# A minibinder against an EthD family reductase

Target, an EthD family reductase from Pseudomonadota: MIRITGTYVWREGARFDHETYEREHMALTRELLTPLGLTRLEAERFLHPKGPRAGEPVAATNAYFASLEQAQAALAQAGAQLAAHVAQYTDLQPQLRLSQLTSIA

Starting minibinder, 86 residues: SNPLADQYAEDLKQMEIENPKLKGFVEEIVEIYEALKAAKEKGPKALKKQEAKAGITLKAAEQLAIQLVPFVEQAREFEKLERQNQ

The site comprised a helical stretch of the target from L68 to A84, neighbouring strands carrying I4 and L96 to Q100, and a loop around Q93. Binder helix 2 laid K21, L22 and F25 against the helical stretch, while binder helix 4 ran from Q63 at the loop, through F71, Q74 and A75, to F78 and E79. Every effect described here, like every structure, was computed rather than measured.

## The far end of helix 4

When A75V was introduced, the predicted complex was about as tight as before, so the starting design remained the baseline. Alanine had rested against target Q72. Valine also reached target L68, but binder E79 lost its hold on that residue, perhaps making an even trade.

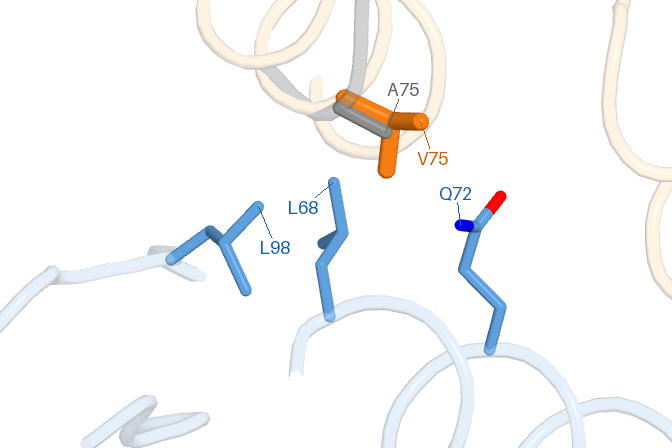
A75V near target L68, Q72 and L98, with the old side chain gray, the new one orange and target residues blue. Here and below, any dashes link polar atoms that lie close in one sampled model; the description keeps to bonds found in a majority of the models.

Relative to the baseline, F78L strengthened the modelled association and was carried forward. Phenylalanine had lain across target L98, S99 and Q100. Leucine gave up S99 and picked up target L68, which binder E79 no longer touched. The branched side chain probably fitted better between the two target leucines than the flat ring had.

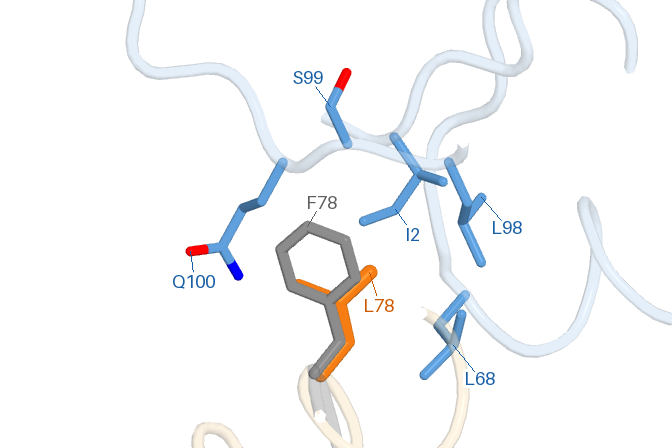
F78L among target I2, L68, L98, S99 and Q100.

## Facing the target's helical stretch

Predicted binding after F25K was far worse than that of the baseline. The ring had covered target L75, A76 and G79, whereas the lysine variant could not be placed reliably. That nonpolar patch presumably offered nothing to compensate for burying a charge.

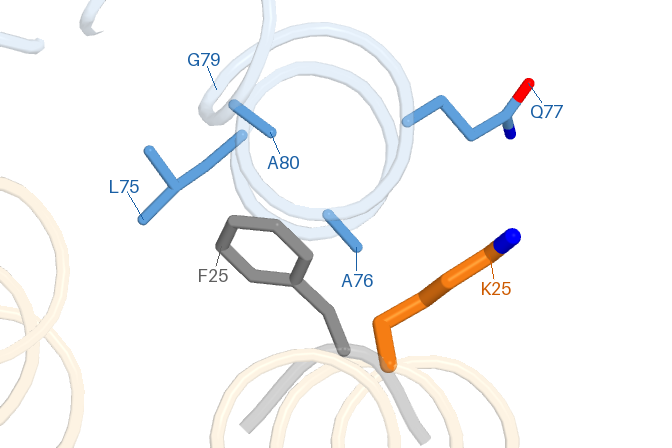
F25K beside target L75, A76, G79 and A80.

Computed engagement of the target by the L22P variant waned sharply. Leucine had leaned on target Q72, and with proline no dependable arrangement emerged. Proline cannot donate a backbone hydrogen bond and may have distorted helix 2, which also carried binder F25.

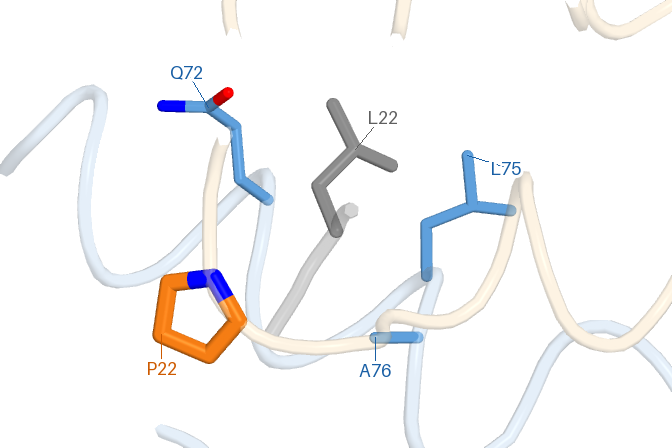
L22P laid onto the earlier design's pose, near target Q72, L75 and A76.

With A75W, the modelled complex was much weaker. The baseline alanine only grazed target L68, Q72 and L98; tryptophan pressed on all of them and reached target I4 and A71. Meanwhile binder I56 and L64 left target A80, and binder Q74 left target R97, suggesting that the bulky ring made room for itself at the expense of packing elsewhere.

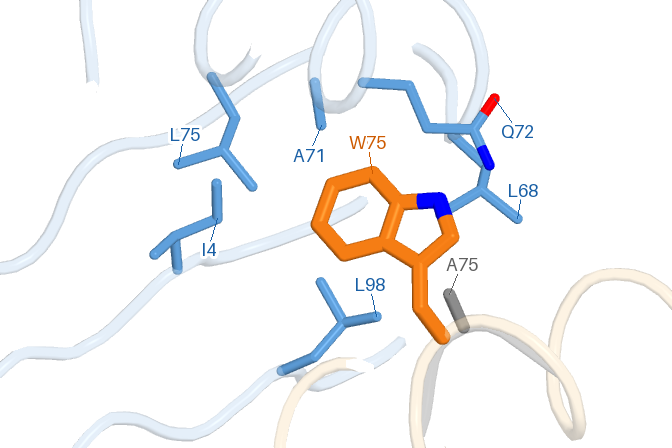
A75W among target I4, L68, A71, Q72 and L98.

F25E greatly weakened the predicted association relative to the baseline. The ring's packing over target L75, A76 and G79 gave way to an uncertain placement, probably because a carboxylate is costly to strip of water against such a surface.

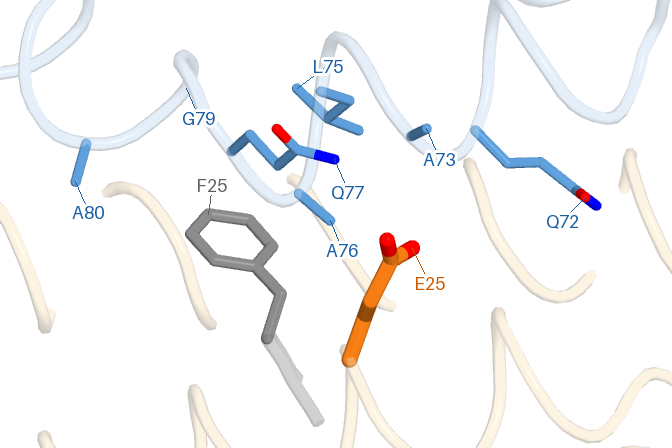
F25E facing target L75, A76, G79 and their neighbours.

## Helix 3 and the contact faces of helices 2 and 4

Expected binding after K53A was on par with that of the baseline, and the substitution was not kept. Neither side chain at this helix 3 position made lasting contact with the target. Binder L64 slipped off target A80 at no evident cost.

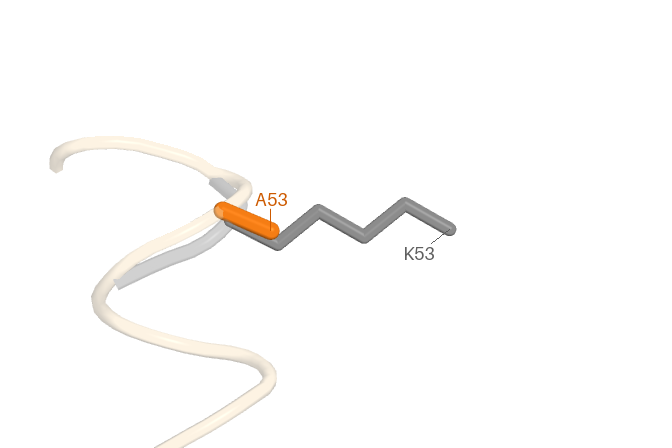
K53A, with no target residue close enough to be drawn.

Modelled engagement by the F25W variant fell steeply. Although still aromatic, it found no well-defined position on the target. The shallow surface at target L75, A76 and G79 apparently suited the size and shape of a phenyl ring better than the larger indole.

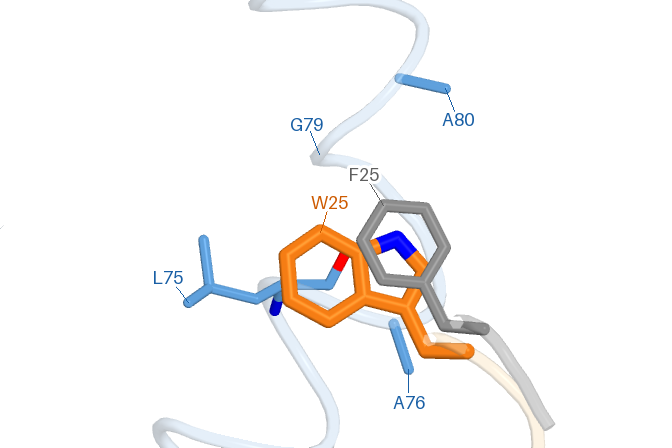
F25W over target L75, A76, G79 and A80.

When Q74Y was introduced, the predicted complex was little different in strength, and the baseline stood. Tyrosine kept glutamine's contacts with target R97 and L98 but lost its hydrogen bond to the L98 backbone. Ring packing, or the renewed contact of binder E79 with target L68, may have compensated.

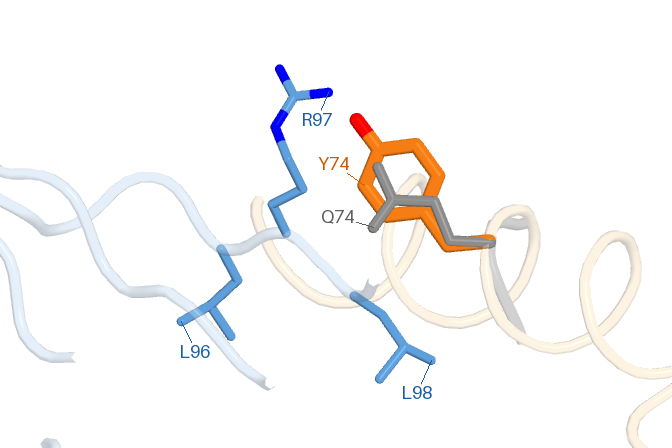
Q74Y alongside target L96, R97 and L98.

Against the baseline, F71W severely weakened the computed association. Both rings sat on target I4, L75 and L98, where helix and strands formed a hydrophobic patch. The only loss, binder L64 from target A80, had been harmless in the K53A step, so the contacts do not explain the drop; crowding is one possibility.

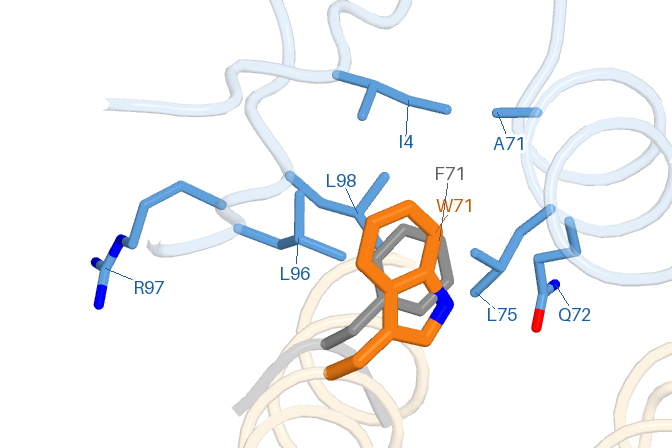
F71W against target I4, L75, L98 and surrounding residues.

After F25R, binding was predicted to be much poorer than the baseline's. No trustworthy pose replaced the one with phenylalanine on target L75, A76 and G79. Arginine's flat guanidinium group, being charged, was probably a poor stand-in for the ring.

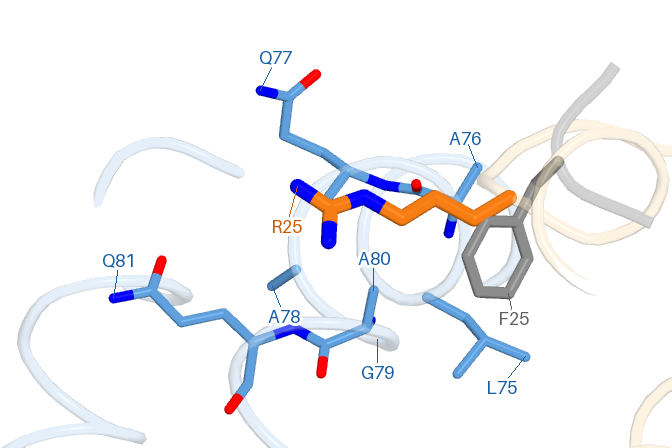
F25R laid onto the earlier design's pose, beside target L75 through Q81.

Computed engagement by the F25D variant also dropped a long way, again without a reliable placement. Short and charged, aspartate would be expected to cover little of target L75, A76 and G79, and it is also a poor helix former.

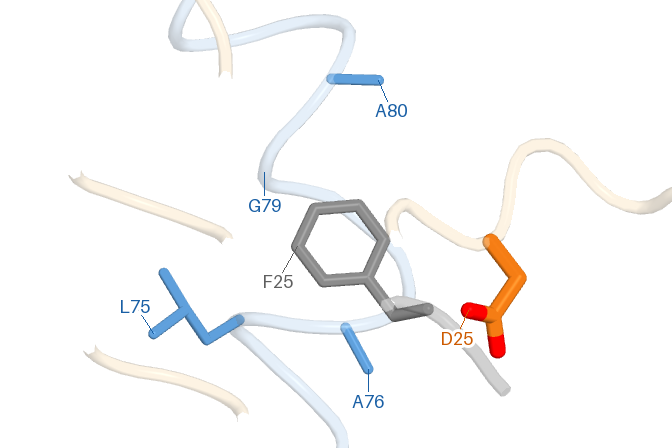
F25D near target L75, A76, G79 and A80.

With Q74F, the modelled complex was far weaker. Phenylalanine lost the hydrogen bond to target L98 and reached beyond R97 and L98 to target I4, L75 and L96. The binder shifted, gaining contacts at target A76, A80 and A84, while its N19 and L22 left target Q72 and its K21 left target A73. Since tyrosine had shed the same bond harmlessly, the shift was the likelier cause: without a hydroxyl, the ring may have been drawn inward.

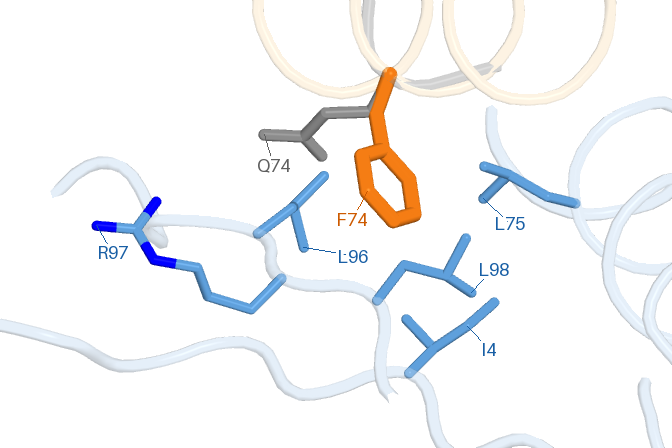
Q74F near target I4, L75 and L96 to L98, with the old binder laid onto the new pose.

## Around target Q72 and A73

Relative to the baseline, K21N greatly weakened the predicted association. Asparagine kept lysine's contact with target A73 and added A76, and binder N19 gained a hydrogen bond to target Q72. However, binder I56 and L64 came off target A80, and binder Q74 off target R97. These losses matched those of A75W and may reflect poorer seating overall.

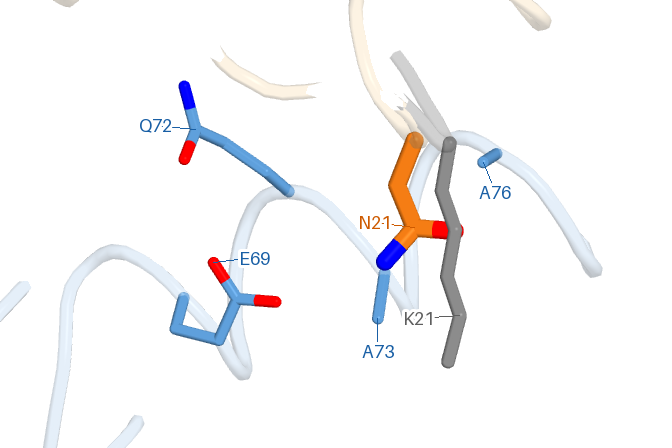
K21N beside target E69, Q72, A73 and A76.

Expected binding after A75M was far below that of the baseline. Where alanine had just brushed target L68, Q72 and L98, methionine left the binder without a convincing placement. Taken with valine and tryptophan, this suggested room for only a small side chain.

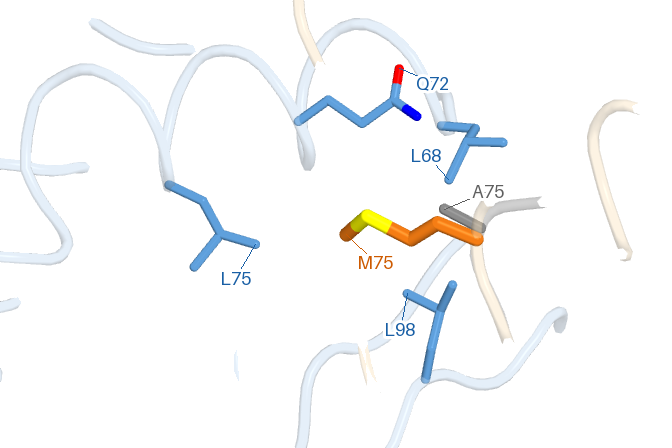
A75M near target L68, Q72, L75 and L98.

Modelled engagement by the L22Q variant waned sharply. Leucine's packing against target Q72 became a hydrogen bond; binder N19 and E79 bonded to that residue too, and E79 touched target L68. Exposed hydrogen bonds compete with water, so these probably could not repay the loss of a nonpolar side chain.

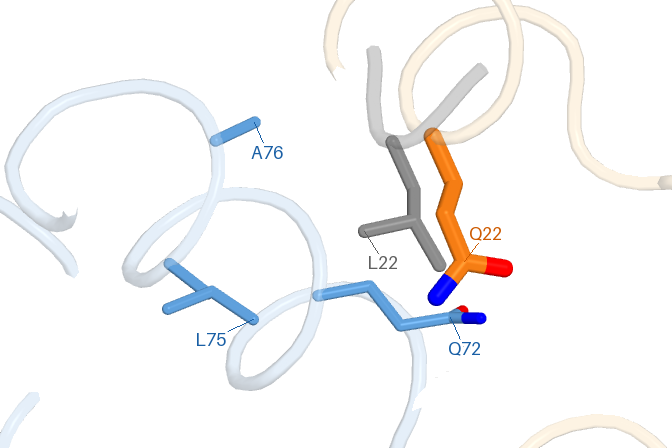
L22Q beside target Q72, L75 and A76.

## The edge at target Q93 and A84

When Q63N was introduced, the predicted complex was tighter, and this variant became the baseline. Asparagine stayed against target Q93 and added a hydrogen bond to the backbone of target P94, its shorter reach apparently suiting the loop. Binder I56 also gained target A84 and binder K59 met target Q93, although binder L64 and Q74 let go of target A80 and R97, respectively.

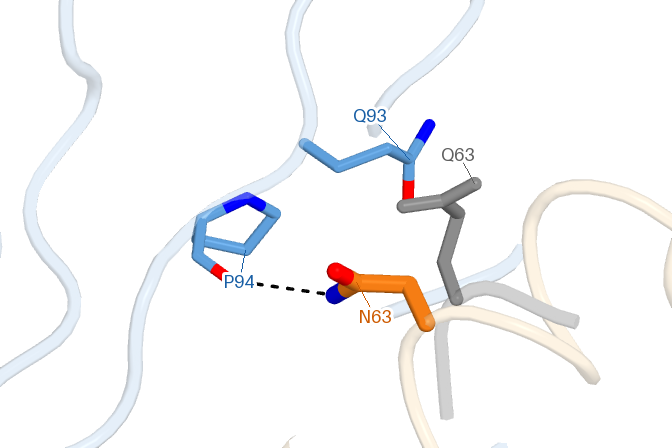
Q63N at target Q93 and P94.

Relative to that baseline, I56L strengthened the computed association and was kept. From a binder loop, isoleucine had touched target A84, whereas leucine covered both A83 and A84. Branching farther from the backbone probably let the same nonpolar volume spread over both methyl groups.

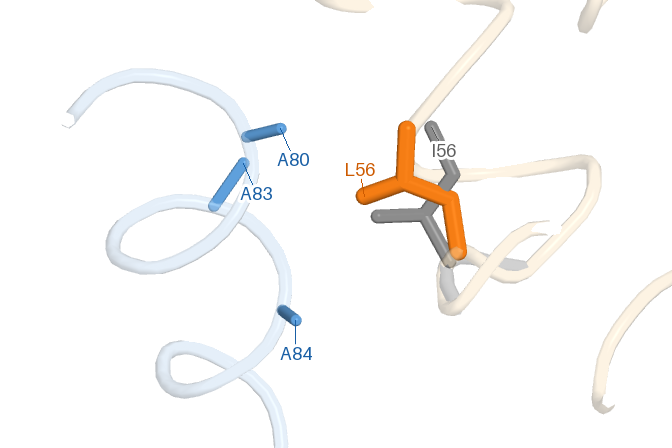
I56L against target A80, A83 and A84.

## The interface as a whole

The best design carried I56L+Q63N+F78L and was predicted to bind far better than the start, with a confidently modelled interface.

Its sequence: SNPLADQYAEDLKQMEIENPKLKGFVEEIVEIYEALKAAKEKGPKALKKQEAKAGLTLKAAENLAIQLVPFVEQARELEKLERQNQ

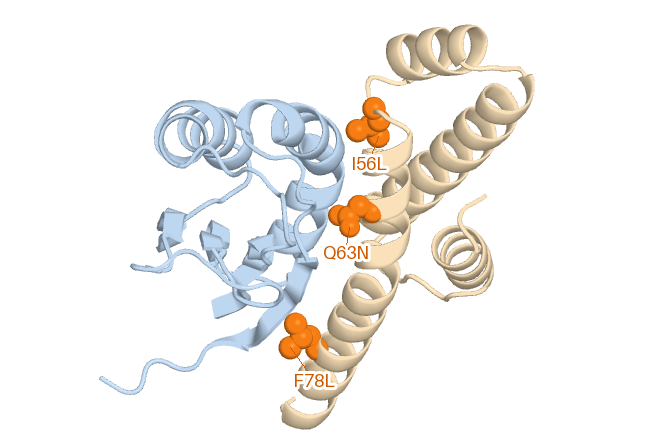
The whole final complex, target pale blue and binder pale orange, with side chains that differ from the start as orange spheres.

The predictions favored a binder built around two phenylalanines, F25 on the shallow patch from target L75 to A80 and F71 on target I4, L75 and L98. They preferred leucine at binder 22, 56 and 78, lysine over asparagine at 21, and a small residue at 75. Along the target's loop and strand, binder N63, Q67 and Q74 supplied amides that bonded to the backbone of target P94, L96 and L98, though tyrosine was tolerated at 74 and position 67 was never varied.

On the binder, the predictions disfavored charge at 25, tryptophan in place of either phenylalanine, proline or glutamine at 22, long or bulky side chains at 75, and phenylalanine at 74. They favored closely sized side chains that left both helices seated over ones that merely added local contacts.